# Mutations in a minibinder against a Dictyostelium saposin B-type domain-containing protein

Target, a saposin B-type domain-containing protein from Dictyostelium: MYRTFKSSFIFFIILINITFSFTQISERCRLCEGAIMIIYGLGNKYFNSSDLHKITTKIGVSFNSSQQFIDNEMPYINENLKNFDQDEICWKLGYCEF

Starting minibinder: NKKKKRKISKKHLEFLVELAKAILELLKELANKDDKEIQKEIKQYEKLIKIFENAKTYEEKVRLSKKVNNYGVRLIKKVFEASQ

Predicted structure:
């Protein structure tokens, strides 16, 4: 059972580049930016776990990390919406470094 | 209070492109296919994201990131409110 060396190498290079692209932005930063879109869009309403999974998969974070972030960090972020503009809150609260 | 300013990185802007694409795909799945206004707005959002992705200068990409974010937030609200 042989695969060509070129095919395996190409898939490996593609996977590394995809992962590297997202890992240059921390998981906490990615989660905050996604949460800001949801908080401003939905207010205090929660979306179901299927919706969260679709978003987290596309932005390269795990479902468990996303659920923990929502439970532990979204209330804090939501409290600070009045103190900071939408485009700076993730930086000001320390989730993102630009 | 004078804010300390930092420039958003090019890598962060690339991430915001991918986030917008993820939000667009979610909206396409959740939105009422028969609601002509929501479908028109989803198409406008898609076009705006493509313009954002293809922006040539840093300054234009920063301005477009704010427009894309604002449009996305309004559209999320409309789609979820219509589903109630």
């Amino acid at each position: 059972m042989y695969r060509t060396f070129k095919s395996s190498f190409i898939f490996f290079i593609i996977l590394i580049n995809i992962t590297f692209s997202f890992t240059q932005i921390s998981e906490r930063c990615r989660l905050c930016e996604g949460a800001i879109m949801i908080i401003y869009g939905l207010g205090n309403k929660y979306f179901n776990s299927s919706d969260l999974h679709k978003i987290t998969t596309k932005i390269g974070v795990s479902f468990n990390s996303s659920q923990q972030f929502i439970d532990n960090e979204m209330p804090y972020i939501n409290e600070n919406l009045k103190n900071f503009d939408q485009d700076e809150i993730c930086w000001k609260l320390g989730y993102c470094e630009f | 209070n004078k804010k300390k300013k930092r420039k958003i990185s090019k890598k962060h802007l690339e991430f915001l492109v991918e986030l917008a694409k993820a939000i667009l795909e979610l909206l396409k799945e959740l939105a009422n296919k028969d609601d002509k206004e929501i479908q028109k707005e989803i198409k406008q959002y898609e076009k705006l994201i493509k313009i954002f992705e293809n922006a040539k200068t840093y300054e234009e990409k920063v301005r477009l990131s704010k427009k894309v974010n604002n449009y996305g937030v309004r559209l999320i609200k409309k789609v979820f409110e219509a589903s109630q």

All structures and binding effects described here were predicted by computation, and none was measured at the bench.

## Trial 1: p.Phe80Ile

The binder was modified through p.Phe80Ile, and its predicted affinity for the target fell. In the binder's third helix, Phe80 had rested against target Leu42. Isoleucine kept that contact and reached target Tyr46 and Phe47, but the binder's Ile76 lost its own hold on Leu42. The branched side chain may have disturbed the packing of its neighbour. The starting sequence remained the working design.

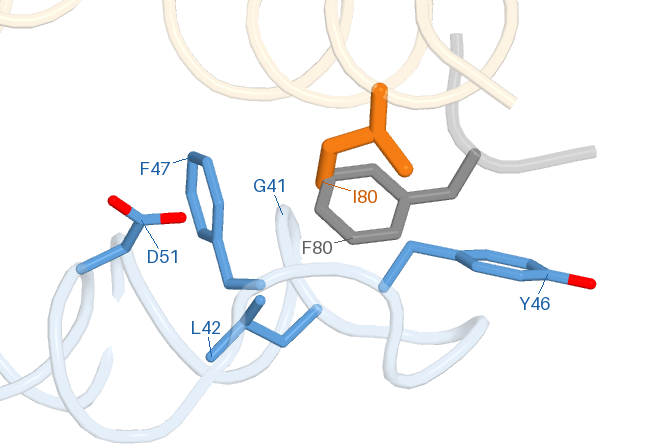
Position 80 in p.Phe80Ile beside target Leu42, Tyr46 and Phe47, with the old side chain gray, the new one orange and target residues blue. Throughout, dashed lines are the polar contacts of just the one model drawn; the text counts only contacts that most of the models share.

## Trial 2: p.Ile23Arg

The p.Ile23Arg variant was judged inconsequential for predicted binding. Ile23, in the binder's first helix, had lain against target Met37 and Ile55, whereas arginine touched only Met37. Elsewhere, binder Leu26 left target Ile55, binder Asn69 and Val73 left Met37, and binder Lys11 met target Phe22. Arginine's aliphatic stem may have partly replaced isoleucine, though the contacts did not explain why the losses cost so little. The mutation was not kept.

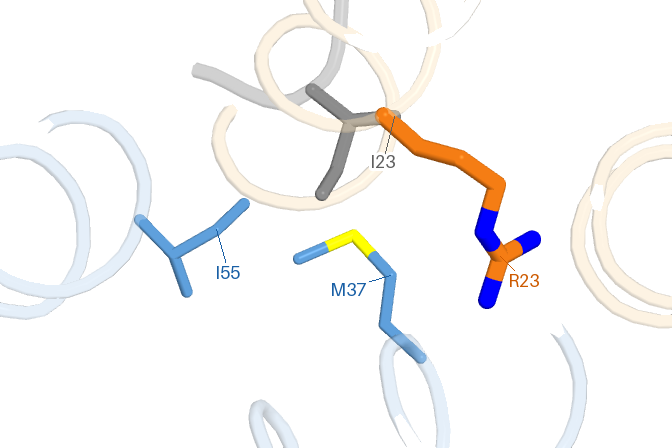
The p.Ile23Arg site with target Met37 and Ile55.

## Trial 3: p.Lys77Arg

Next came p.Lys77Arg, which helped binding in the prediction. Lys77, in the third helix, had simply leaned on target Gly41. Arginine instead formed hydrogen bonds to the backbone of target Tyr40 and Gly41. Since the charge was unchanged, the gain probably came from the guanidinium group, whose reach and spread of donors suit exposed carbonyl oxygens near the end of a helix. Arg77 entered the working design.

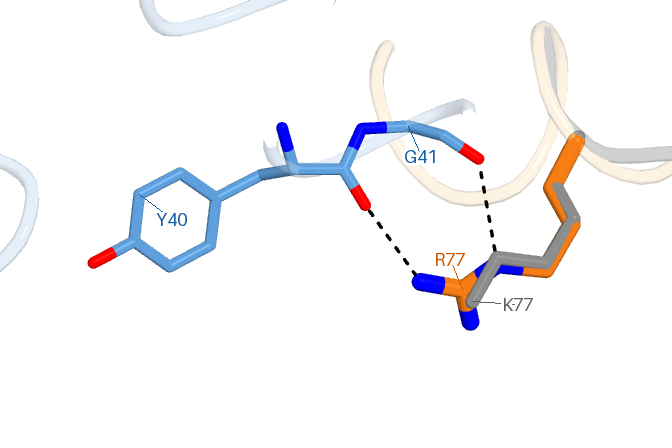
The p.Lys77Arg site with target Tyr40 and Gly41, the old binder overlaid on the new pose.

## Trial 4: p.Glu18Arg

The mutation p.Glu18Arg weakened modelled binding to the target. In the working design, Glu18 of the first helix had no persistent partner on the target, while arginine settled against target Phe22. That added contact did not account for the decline. Reversing the charge may have been unfavourable on a binder already rich in lysine, and Glu18 was retained.

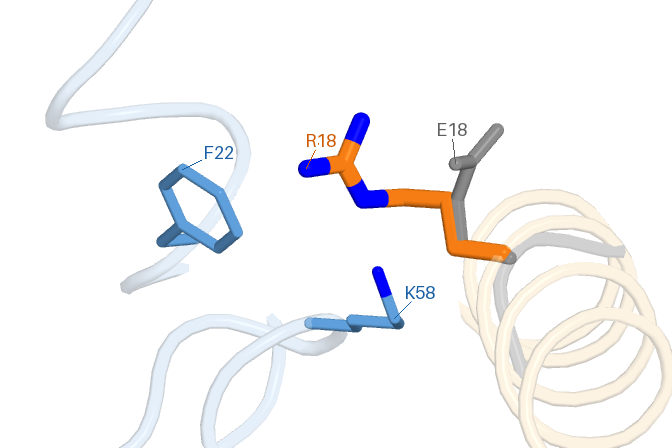
The p.Glu18Arg site with target Phe22 and Lys58, the old binder overlaid on the new pose.

## Trial 5: p.Phe15Trp

Where p.Phe15Trp was made, predicted affinity dropped sharply. Phe15 had projected from the first helix onto target Ile25, Arg30 and Glu33, where a flat ring could lie against the nonpolar parts of those side chains. With tryptophan, the complex could not be modelled reliably, so no new contacts could be read. The larger indole may have exceeded the available space. Phe15 stayed.

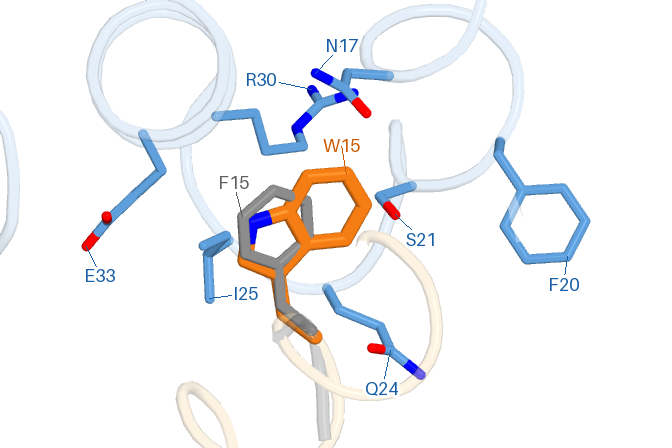
The p.Phe15Trp variant overlaid on the earlier pose, with target residues including Ile25, Arg30 and Glu33.

## Trial 6: p.Asn1Val and p.Ile8Val

The binder was altered through p.Asn1Val and p.Ile8Val together, and its computed affinity held steady. Both positions lay in the binder's N-terminal loop. Residue 1 made no lasting contact in either form, and Val8 touched target Phe98 as Ile8 had, suggesting that the smaller hydrophobic group sufficed. Binder Ile23 gained packing with target Ile55, and binder Glu25 a salt bridge with target Lys58, without evident benefit. Neither mutation was carried forward.

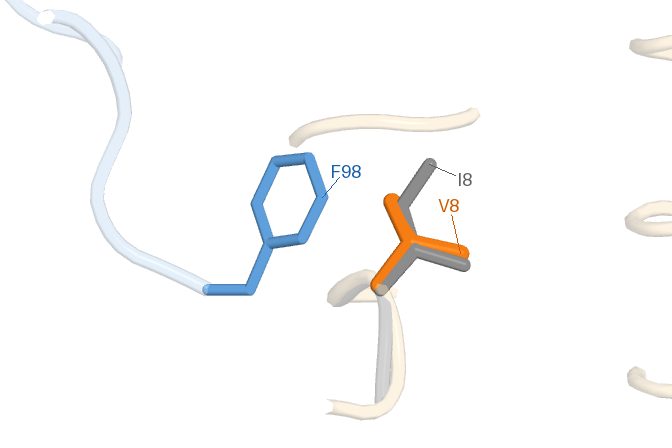
The p.Ile8Val site with target Phe98, the old binder overlaid on the new pose.

## Trial 7: p.Lys11Arg

For p.Lys11Arg, the predicted verdict was neutral. Lys11, near the start of the first helix, had rested on target Gln24, and arginine did the same. Unlike at position 77, the exchange brought no new hydrogen bond, so the two long, positive side chains appeared interchangeable here. The working design kept lysine.

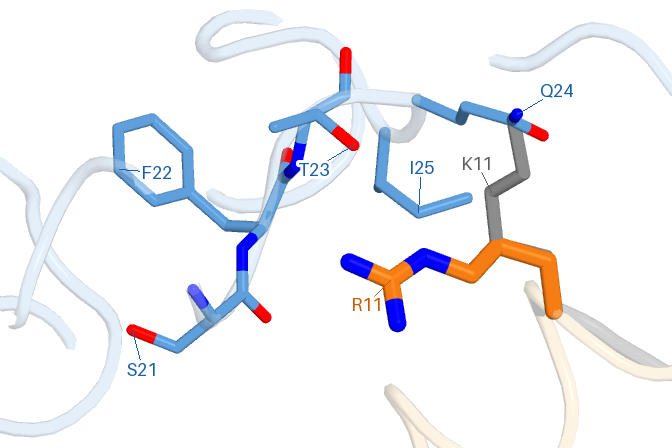
The p.Lys11Arg site with target Ser21 through Ile25, the old binder overlaid on the new pose.

## Trial 8: p.Arg6Lys

The following trial concerned p.Arg6Lys, which made no appreciable difference to predicted binding. Arg6, in the N-terminal loop, had lain against target Trp91, and lysine preserved the contact. Either residue offers a flexible hydrocarbon stem and a positive tip, both compatible with an aromatic ring. Arg6 was left in place.

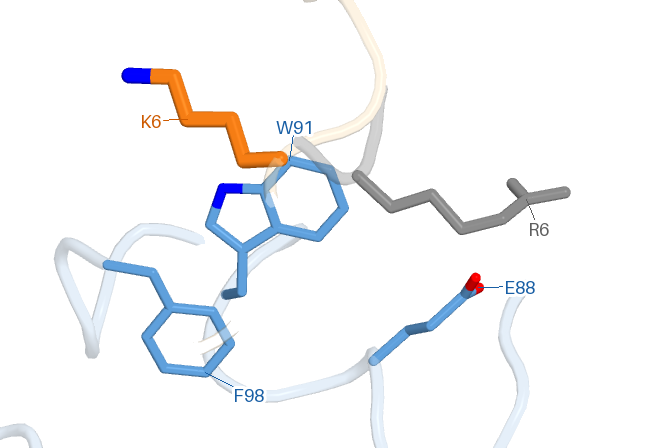
The p.Arg6Lys site with target Glu88, Trp91 and Phe98.

## Trial 9: p.Lys11Arg and p.Asn70Glu

Together, p.Lys11Arg and p.Asn70Glu left modelled binding essentially unchanged. Arg11 kept the contact that lysine had with target Gln24 and extended to target Ile25. In the third helix, Asn70 had only grazed target Gln86, and glutamate found no stable partner. The binder shifted on the target, and its Arg77 gained packing against target Gly41. These adjustments seemed too peripheral to matter, and the pair was set aside.

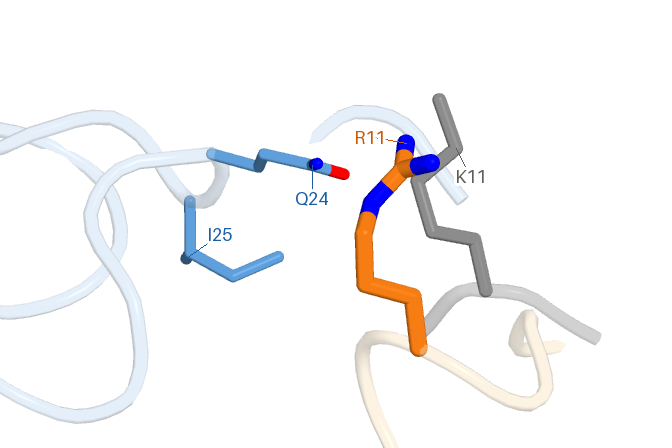
The p.Lys11Arg site with target Gln24 and Ile25.

## Trial 10: p.Leu26Thr

With p.Leu26Thr, the binder's predicted affinity climbed. In the working design, Leu26 of the first helix had lacked a consistent contact. Threonine packed against target Lys54 and Ile55 and formed hydrogen bonds to the backbone of Lys54 and to target Lys58.

The binder also moved, bringing its Ile23 onto Ile55, its Leu30 onto Lys54 and its Glu29 into a salt bridge with Lys58. A short side chain bearing both a methyl and a hydroxyl group plausibly let the helix seat itself better on this partly polar surface. Thr26 joined Arg77 in the working design.

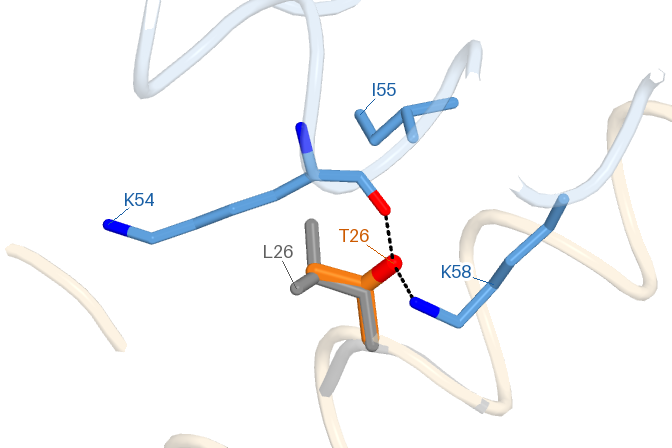
The p.Leu26Thr site with target Lys54, Ile55 and Lys58, the old binder overlaid on the new pose.

## Trial 11: p.Leu19Ile

The binder was changed through p.Leu19Ile, and its expected affinity fell steeply. Leu19, in the first helix, had fitted against target Glu33 and Gly34. Isoleucine kept Glu33 but exchanged Gly34 for target Ile18, and the binder was displaced. Its His12 lost both packing and a hydrogen bond with Glu33, and its Lys11 left target Gln24.

New contacts, from binder His12 to target Trp91 and from binder Phe15 to target Cys29 and Phe98, did not compensate. Isoleucine branches closer to the backbone than leucine, and probably fitted the shallow surface over the glycine less well. Leu19 was retained.

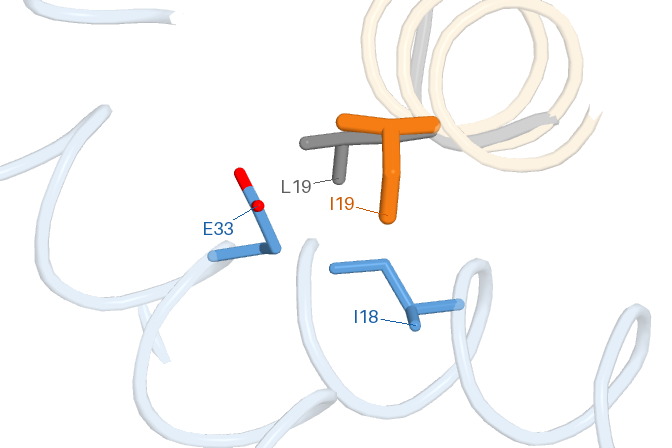
The p.Leu19Ile site with target Ile18 and Glu33, the old binder overlaid on the new pose.

## Trial 12: p.Ile76Arg

The p.Ile76Arg variant was assessed as strongly detrimental to predicted binding. Ile76, in the third helix, had covered a nonpolar patch formed by target Met37, Gly41 and Leu42. No dependable placement of the binder emerged with arginine. A long, charged side chain was presumably hard to accommodate on that patch, and the working design kept Ile76.

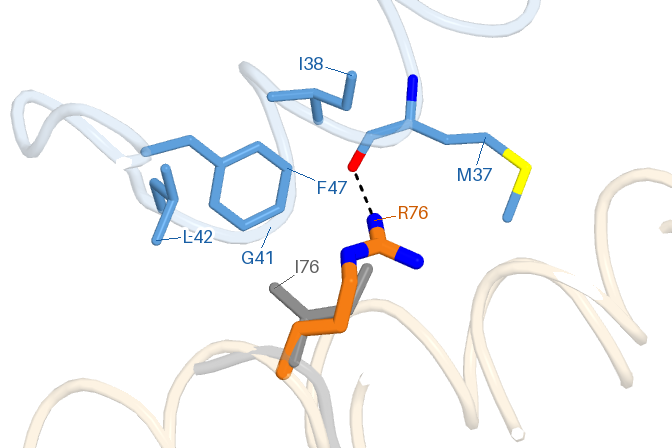
The p.Ile76Arg site with target Met37, Ile38, Gly41, Leu42 and Phe47.

## Trial 13: p.Leu30Glu and p.Phe80His

This trial paired p.Leu30Glu with p.Phe80His, and predicted binding improved greatly. In the first helix, Glu30 preserved leucine's packing against target Lys54 and added a salt bridge to it. In the third, His80 kept phenylalanine's contact with target Leu42 and also met target Tyr46. Binder Lys66 lost its salt bridge with target Asp87.

Glutamate complemented the lysine's charge, while histidine offered a smaller, more polar ring. Neither was tested alone, so the credit could not be divided. Reaching Tyr46 was unlikely to be sufficient in itself, since Ile80 had also done so. Both mutations entered the working design.

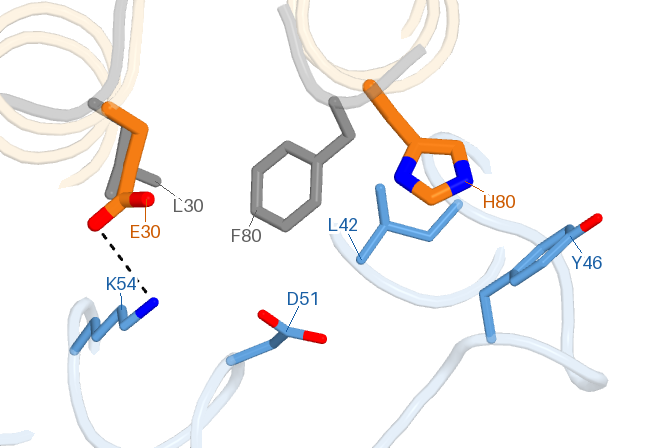
The p.Leu30Glu and p.Phe80His sites with target Leu42, Tyr46, Asp51 and Lys54.

## Trial 14: p.His12Ile

The mutation p.His12Ile severely weakened computed binding. His12, in the first helix, had nestled against target Ile25, Glu33 and Cys96 while hydrogen bonding to Glu33. The isoleucine variant yielded no trustworthy model of the complex. Isoleucine has neither a ring nor a side-chain donor, and it may have left the target's carboxylate without a partner. His12 stayed.

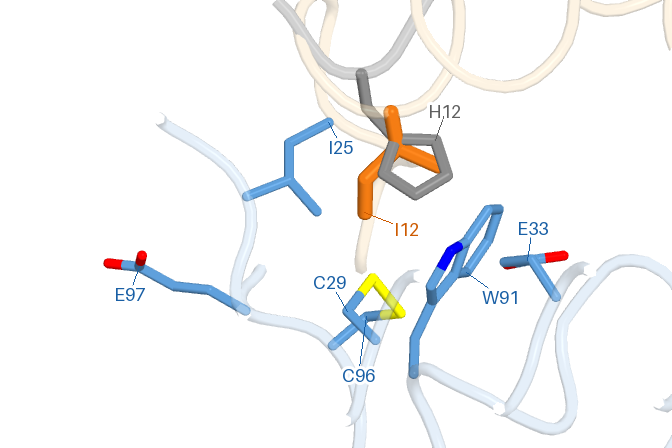
The p.His12Ile site with target residues including Ile25, Glu33 and Cys96.

## Trial 15: p.Phe15Tyr and p.His80Leu

Where p.Phe15Tyr and p.His80Leu were combined, predicted affinity plunged. Binder Phe15 had been surrounded by target Ile25, Arg30, Glu33 and Ile59, and binder His80 had touched target Leu42 and Tyr46. The variant's position on the target was too uncertain to assign contacts. Tyrosine enlarged residue 15, as tryptophan had, and leucine removed the ring at 80, as isoleucine had. Either or both could have been responsible, and neither was adopted.

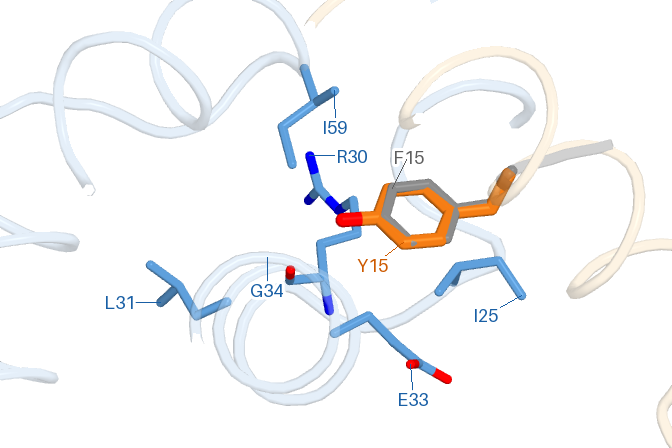
The p.Phe15Tyr site, the variant overlaid on the earlier pose, with target residues including Ile25, Arg30, Glu33 and Ile59.

## Trial 16: p.Ile23Met and p.Glu29Met

The first helix was modified through p.Ile23Met and p.Glu29Met, and modelled affinity declined. Met23 kept isoleucine's contact with target Met37 but traded target Ile55 for target Phe12. Met29 touched target Phe11 in place of glutamate's salt bridge with target Lys58. Binder Glu25 also left Lys58, and binder Thr26 lost its packing on Ile55 and its hydrogen bond to the backbone of target Lys54.

Binder Lys66 regained its salt bridge with target Asp87, but the loosened grip around the target's lysines probably outweighed this. The separate effects were unresolved, and the pair was discarded.

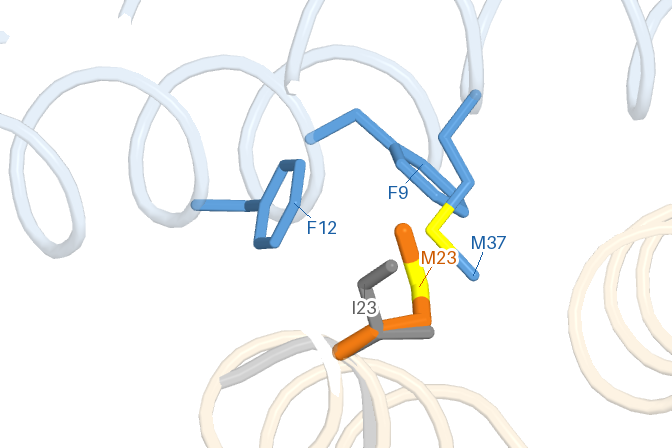
The p.Ile23Met site with target Phe9, Phe12 and Met37, the old binder overlaid on the new pose.

## The resulting design

The best design overall came from trial 13 and carried p.Leu26Thr, p.Leu30Glu, p.Lys77Arg and p.Phe80His. It was predicted to bind far better than the starting minibinder, and its interface was modelled with confidence.

Final sequence: NKKKKRKISKKHLEFLVELAKAILETLKEEANKDDKEIQKEIKQYEKLIKIFENAKTYEEKVRLSKKVNNYGVRLIRKVHEASQ

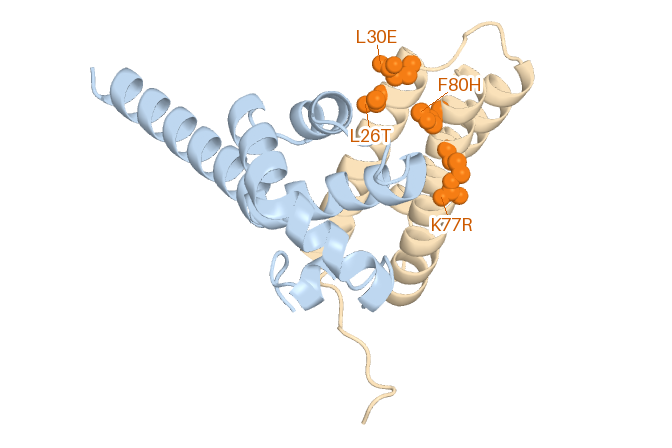
The whole final complex, with the target pale blue, the binder pale orange and the side chains that differ from the start as orange spheres.

## What the target wanted from a binder

Around target Glu33, the predictions favoured a closely matched set of binder residues: a hydrogen-bonding histidine at 12, a phenylalanine at 15 and a leucine at 19. Along target Lys54, Ile55 and Lys58, they favoured a small hydroxyl-bearing residue at binder position 26, flanked in the best design by Ile23 and the acidic Glu29 and Glu30.

On the third helix, the models preferred nonpolar Ile76 to arginine over target Met37, Gly41 and Leu42, and arginine at 77 to reach the backbone of target Tyr40. A ring appeared to suit position 80, although histidine there was favoured only in company with Glu30. Conservative exchanges at binder positions 6, 8 and 11 mattered little.

The predictions argued against a larger ring at 15, isoleucine at 12, 19 or 80, and arginine at 18 or 76. Extra nonpolar contacts were no guarantee of better predicted binding, whereas each improving trial added a hydrogen bond or salt bridge to the target.